# Mutating a minibinder against a DUF4325 protein

The surface we are looking at is mostly helical, with phenylalanine and leucine side chains lying among charged and polar ones. It belongs to our target, a DUF4325 domain-containing protein from Bradyrhizobium, and a 63-residue minibinder covers it. All structures and binding outcomes here are computed, and none has been measured.

Here is the target: MRYPYINMRELTGIDVLSSASDGRAGFKAMLEKIQTDPASPTPLVIDFAGITVATASYLREAIFNLKTFLRGSNSKFYPVVANANAVVLDELAVIADARKENLLAADVSPAGAVENQHIIGQLDPKQASTFERVTGLGRTTAGDLNRMFGEADGVTAPTVWNNRLASLAAAGLILEFTQGRAKFYQPLFTEAS

And here is the starting binder: MDDDDDDDDDDELFEEITELMGRARKKNAGNPEAKQYLFKAFFAYLDGEISAEDILEILAEYL

Here is the predicted structure of the unmutated complex.
């Protein structure tokens, strides 16, 4: 596996995920699998292959709580909703909108091939534009974005780009790396392909 | 009706404890013993071995 995977069908043994109580048990079971951070920031693929339905209460307690914990604790795991069907994706979007949160979603193979990457929830146009620029560039700093796109955006101060990048990382949408006092960012999925 | 859970207060409390646990681990990132203790206490709470009141008191010491 190119990325750490948690397959929800295997974790739970069932294809219908329901109730908040079971969501909390799912949250605990996922935490048990990721008690040790990886060496560097990495996507954690939460694989929904084989899940036909998931309720709002389950998804809130298991998935959104997991993201809240990992981002709030500054974990190097960045959860991604992978291989979810339209029903599950629609439910996640409703919850994300109500909570004003975001999740990254994609189709991810065991070999690490990524397709149909998209953001669940709303981003303002500046955040969405910044996300796409990081995705296109790969490893990026605020200084890089300022030099490349400052004039196009009418912004020349790297501080503006620092804030945009930090906000995306806090939302779990891009990876944040720290070297001393310096920070750089990457998309969750760095496509050499 | 909405999520068919009987007790929204339990959901809100669980989510609050989860958020506080994340903050406590982040604040104590340079202290491996504190991080290990916090994680063990959190699992004790998740397993029902200690109460919400108990984990909140523990977290208050690390926030």
């Amino acid at each position: 596996m190119r990325y750490p995977y948690i397959n929800m069908r295997e974790l739970t043994g069932i294809d219908v995920l329901s109730s908040a109580s079971d969501g909390r048990a799912g949250f605990k079971a996922m935490l048990e699998k990721i008690q040790t951070d990886p060496a560097s920031p990495t996507p954690l693929v939460i694989d929904f292959a084989g899940i036909t339905v998931a309720t709002a209460s389950y998804l809130r307690e298991a998935i959104f709580n997991l993201k809240t914990f990992l981002r709030g604790s500054n974990s190097k795991f960045y959860p991604v909703v992978a291989n979810a069907n339209a029903v599950v994706l629609d439910e996640l979007a409703v919850i994300a909108d109500a909570r004003k949160e975001n999740l990254l979603a994609a189709d991810v193979s065991p070999a690490g091939a990524v397709e149909n990457q998209h953001i669940i929830g709303q981003l303002d146009p500046k955040q969405a534009s910044t996300f796409e620029r990081v995705t296109g560039l790969g490893r990026t700093t605020a200084g890089d974005l300022n030099r490349m796109f400052g004039e196009a955006d009418g912004v020349t101060a790297p501080t503006v780009w620092n804030n945009r990048l930090a906000s995306l990382a806090a939302a779990g949408l891009i990876l944040e790396f720290t070297q001393g006092r310096a920070k750089f960012y990457q998309p969750l999925f760095t496509e050499a392909s | 009706m909405d999520d068919d859970d009987d007790d929204d207060d339990d959901d809100e409390l669980f989510e609050e404890i989860t958020e506080l646990m994340g903050r406590a681990r982040k604040k104590n990132a340079g202290n491996p013993e504190a991080k290990q203790y916090l994680f063990k206490a959190f699992f004790a709470y998740l397993d029902g071995e200690i109460s919400a009141e108990d984990i909140l008191e523990i977290l208050a010491e690390y926030l």

After an acidic opening loop, two binder helices lie across target F27, L31 and F69, with target R24, K28, R60 and R99 around them. Each trial mutates the best design so far, which we call the reference.

## E15A

According to the prediction, this variant binds no differently from the reference. Binder E15, in the first helix, bridges to target R60 and R99 but sits near the like-charged E61. Alanine gives up attraction and repulsion together, which may cancel.

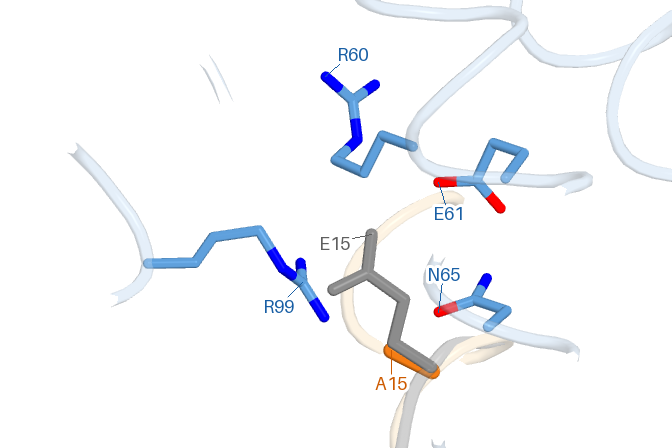
E15A near target R60, E61, N65 and R99, with the old side chain gray, the new one orange and target residues blue. The close-ups each come from a single predicted structure, whose polar contacts are dashed; the text counts only contacts that most of the models share.

## L46Q

L46Q makes a poorer predicted binder. In the second helix, leucine rests against target F27 and K28, whereas glutamine keeps only K28. A polar amide probably covers the aromatic ring less well.

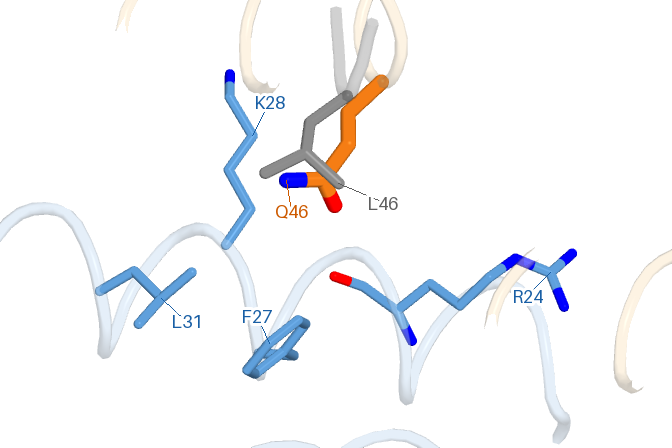
L46Q beside target R24, F27, K28 and L31.

## D3Y + F14Q

Predicted affinity falls steeply, and the binder can no longer be placed reliably. Binder D3 has no lasting contact, while F14 lies against target R24, F27 and N65. Losing that ring is the likelier cause, though the mutations are not separated.

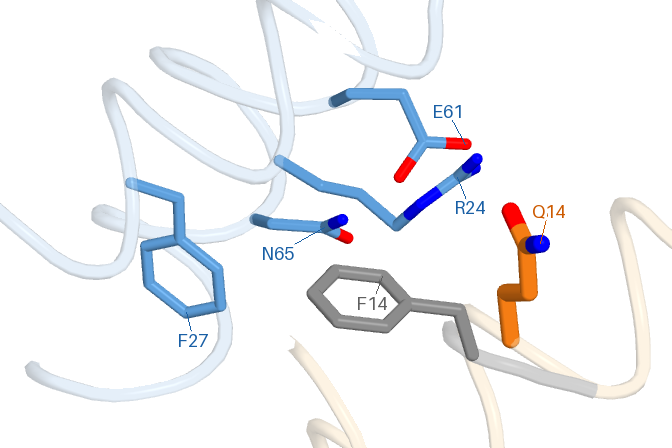
F14Q among target R24, F27, E61 and N65.

## K26Q

The binder bearing K26Q is predicted to underperform the reference badly, with no dependable binding geometry. The lysine, late in the first helix, touches only target S73. Its charge may matter, but that contact hardly explains such a loss.

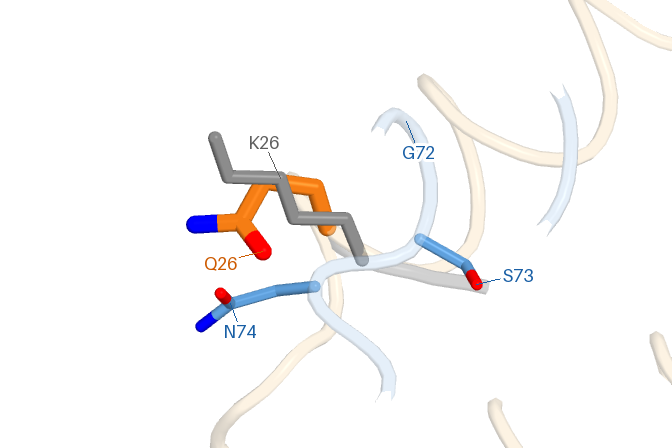
K26Q near target G72, S73 and N74.

## D3K + D5N + D11E + F43L

The modelled interaction suffers, and the binder's placement becomes uncertain. In the reference, binder D11 bridges to target R24 and R60, and F43 spans target K28, L31, E32 and Q35. Lengthening the acid, shrinking the ring or removing negative charge from the loop could each contribute.

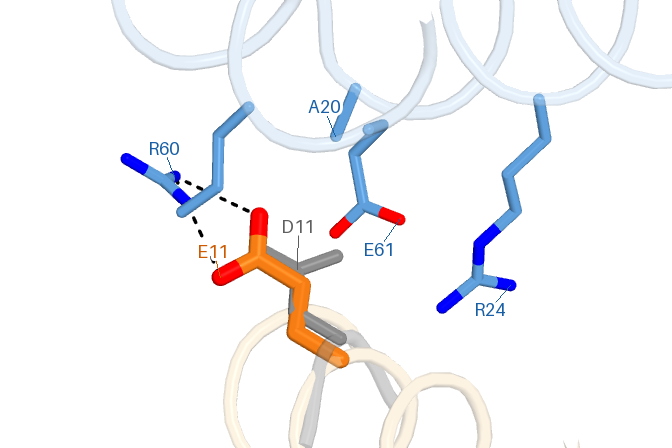
D11E near target A20, R24, R60 and E61.

## T18V + R25K

This variant is predicted to bind far better, and it becomes the reference. Valine keeps threonine's contacts with target F27, N65 and F69, but replaces a hydroxyl with a methyl, which plausibly suits those rings. Binder residue 25 meanwhile shifts from target F69 to S73, so we cannot credit either mutation alone.

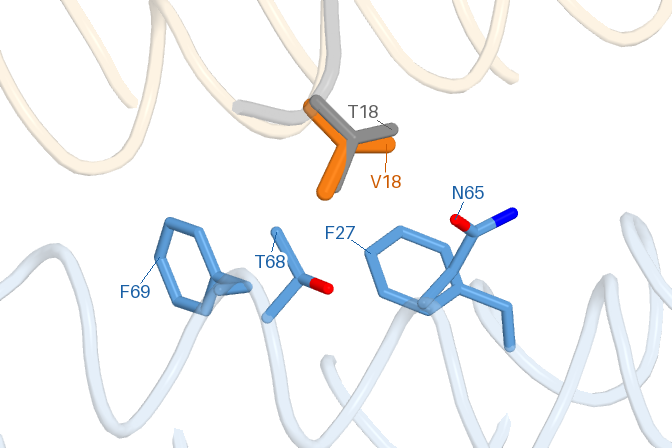
T18V among target F27, N65, T68 and F69.

## F14I + E19Y + K25S + D47I

These mutations make a far poorer predicted binder. Binder I14 loses target F27 and only grazes R24, E61 and N65, while I47 forfeits the salt bridge to target K28. Binder Y19 reaches target G72 and S25 meets F69, but both F42 and F43 leave target L31. The hydrophobic center seems to loosen.

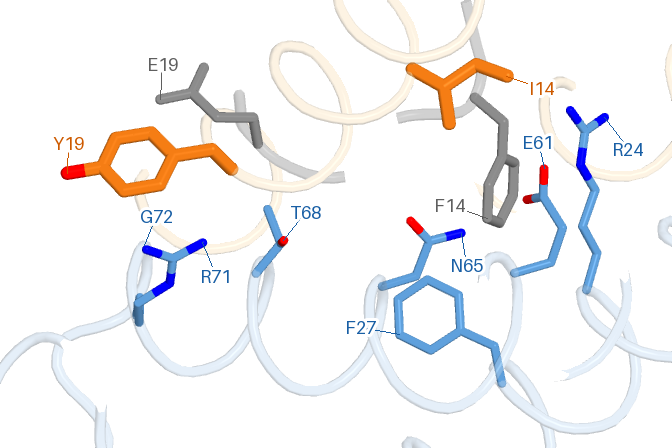
F14I and E19Y with target R24, F27, E61, N65, T68, R71 and G72.

## D6Y + E15S

Computed affinity stays level, so the reference stands. Binder residue 6 makes no lasting contact as aspartate or tyrosine. Serine at 15 trades the salt bridge to target R99 for a hydrogen bond to N65, apparently an even exchange.

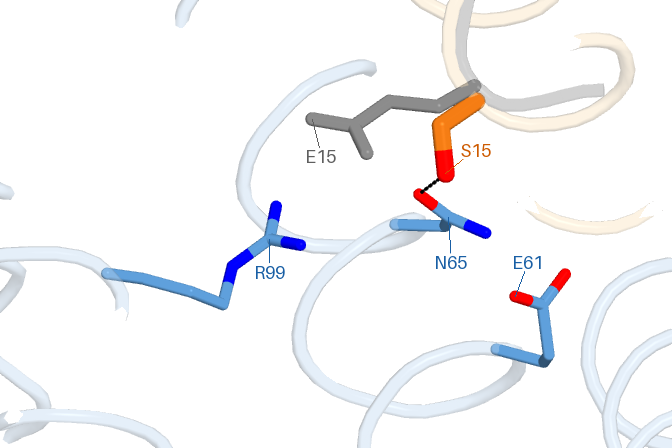
E15S near target E61, N65 and R99.

## K26T + F43R

This binder is predicted to fall far short of the reference, and has no trustworthy placement. Threonine removes the long, basic side chain that reaches target S73 and N74. Arginine would bring charge beside target L31 and K28, where a ring sat. Either could be costly.

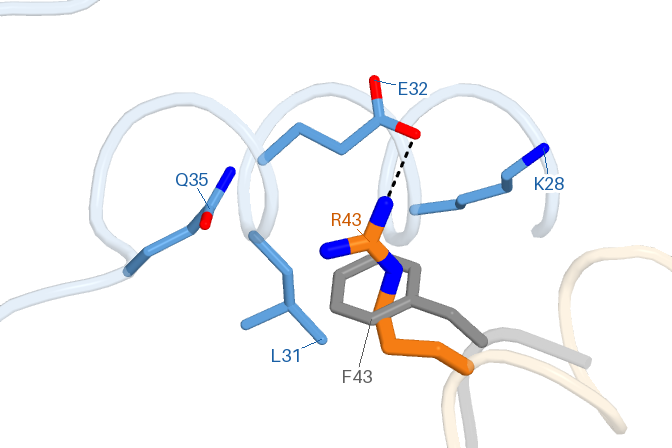
F43R beside target K28, L31, E32 and Q35.

## M21A

The predicted interaction benefits, and we carry M21A forward. Alanine still touches target F69, and binder F42 now meets that ring in place of F39, although it lets go of target L31. Trimming the methionine may let the helices settle more comfortably around target F69.

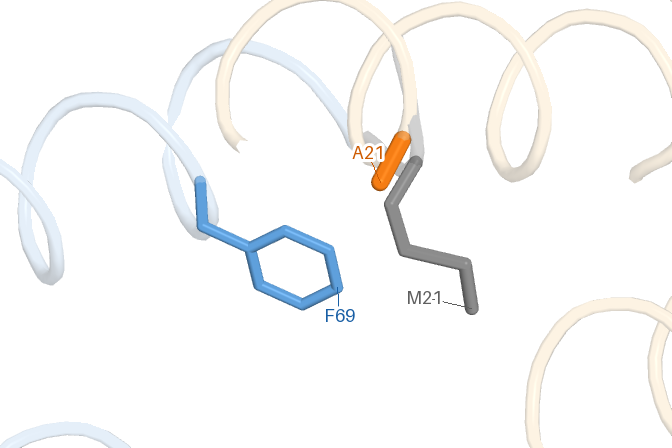
M21A next to target F69.

## D6L

According to the prediction, D6L binds no differently from the reference, and we leave it behind. Neither side chain holds on to the target from this loop position.

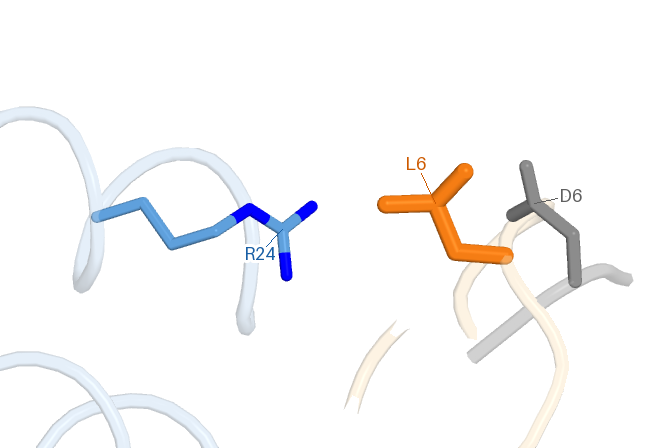
D6L near target R24.

## D6L + D11I + G22A + K26R

Together these make a better predicted binder, our new reference. Binder L6 now lies against target A20 and R24. I11 gives up salt bridges to target R24 and R60, but escapes repulsion from E61 and leans on R60. Binder A22 meets target F69, G72 and S73 more fully than glycine did, and should favor the helix, while R26 retains S73 and N74.

The loop also docks, with binder D4 bridging to target R60 and D5 hydrogen bonding to the target's A20 backbone. D6L alone was neutral, so the gain appears to need at least one of its companions.

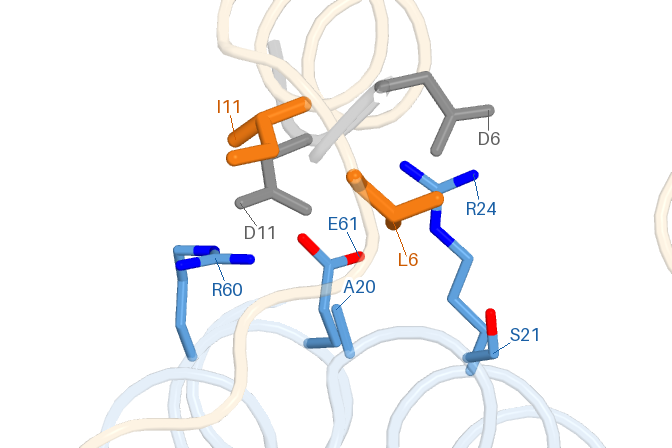
D11I and D6L with target A20, S21, R24, R60 and E61.

## V18D + D47Y

Predicted affinity drops sharply, leaving no reliable complex. Aspartate would put a charge against target F27 and F69, where valine sat, and tyrosine cannot keep the salt bridge to target K28. Both look unfavorable, but we see them only together.

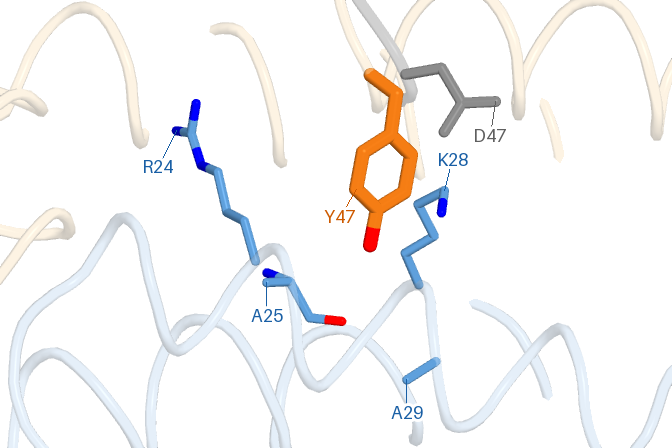
D47Y near target R24, A25, K28 and A29, with the variant laid onto the earlier design's pose.

## L6V + E19D

This binder is predicted to perform like the reference, which we keep. Valine holds target A20 but no longer reaches R24, and either acid at binder position 19 only brushes target T68. These edge contacts seem forgiving.

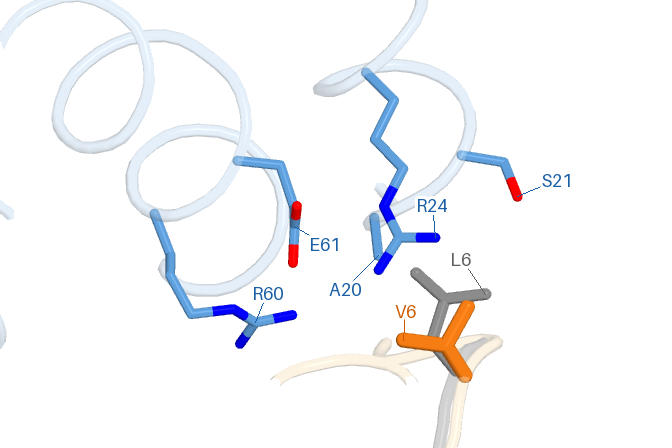
L6V near target A20, S21, R24, R60 and E61.

## D4H + E15R

The modelled interaction is essentially unaffected. Binder H4 loses aspartate's contacts with target S57 and R60. Binder R15 sits against the like-charged target R99 but finds a salt bridge to E101, which may compensate. The reference stands.

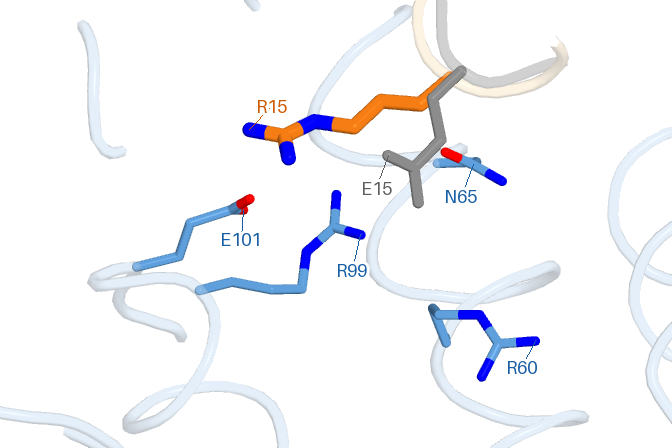
E15R with target R60, N65, R99 and E101.

## E15T

The prediction has E15T binding about as well as the reference, so glutamate stays. Threonine only skims target N65 and R99. Losing both the bridge to R99 and the repulsion from target E61 again seems to cost little.

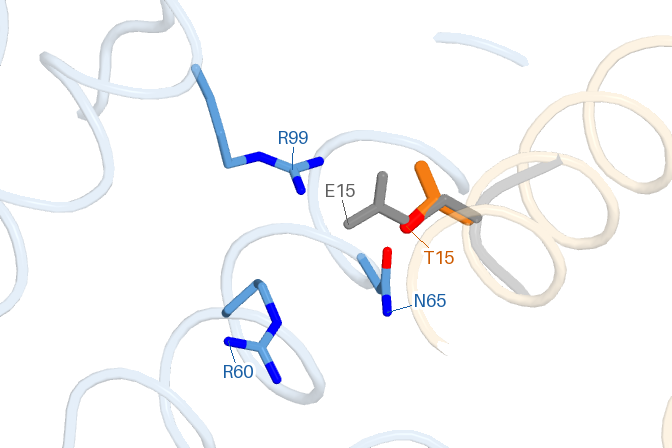
E15T near target R60, N65 and R99.

## D5S + F14W + V18Y + A21Y

This set makes a much poorer predicted binder, with no credible placement. Three larger rings would crowd the face that meets target F27 and F69, so steric clashes are a reasonable guess. Serine also replaces binder D5, which hydrogen bonds to target A20 and S21.

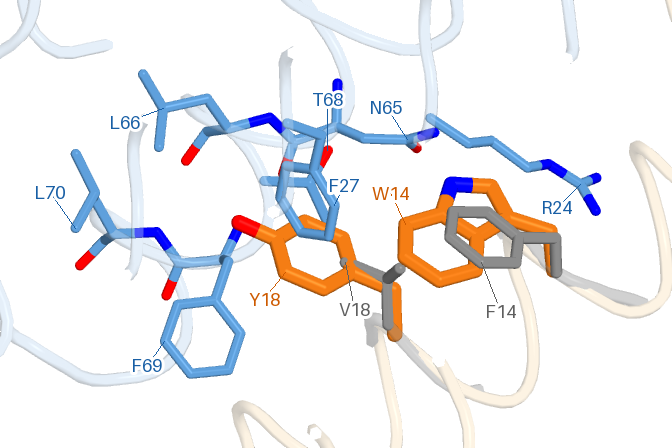
F14W and V18Y, laid onto the earlier design's pose, among target R24, F27, N65, L66, T68, F69 and L70.

## F42W

Computed affinity stays level, and we keep phenylalanine. Tryptophan touches the same target residues, F27, L31 and F69, while binder F43 loses target K28. There seems to be room for the larger ring, but no reward.

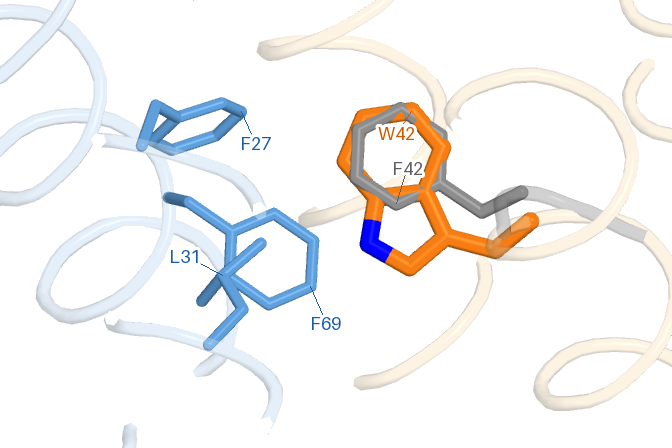
F42W against target F27, L31 and F69.

## What this target wants from a binder

The best design carries D6L + D11I + T18V + M21A + G22A + R25K + K26R. It is predicted to bind far better than the starting binder, with a confidently modelled interface.

Here is its sequence: MDDDDLDDDDIELFEEIVELAARAKRKNAGNPEAKQYLFKAFFAYLDGEISAEDILEILAEYL

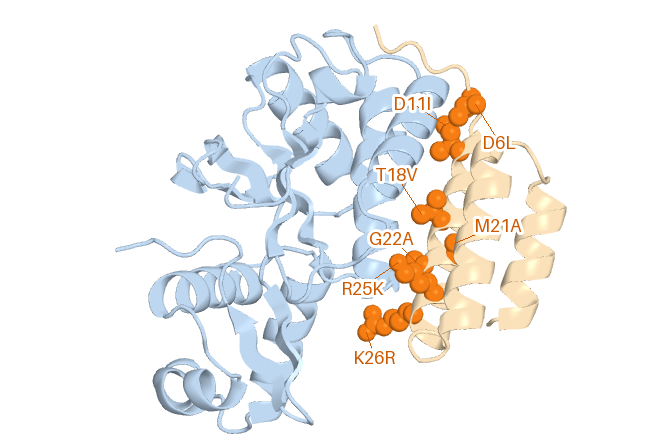
The final complex, with the target pale blue, the binder pale orange and side chains that differ from the start as orange spheres.

The predictions favor a fitted hydrophobic face over target F27, L31 and F69. On the binder, that means phenylalanine at 14 and 43, valine at 18, an aromatic ring at 42, leucine at 46 and small alanines at 21 and 22. They also favor a long, basic residue at 26, near target S73 and N74, and are consistent with keeping D47 opposite target K28. Only positions 21, 26, 42 and 46 among these are tested singly, so the rest is less certain.

The edges look more tolerant. Binder position 15 accepts small, polar and oppositely charged residues, and hydrophobic side chains at 6 and 11 appear in the best design, near target A20, R24 and R60. The predictions argue against putting polar or charged groups in the hydrophobic center, crowding the first helix with larger rings, or replacing the basic residue at 26 with a neutral one.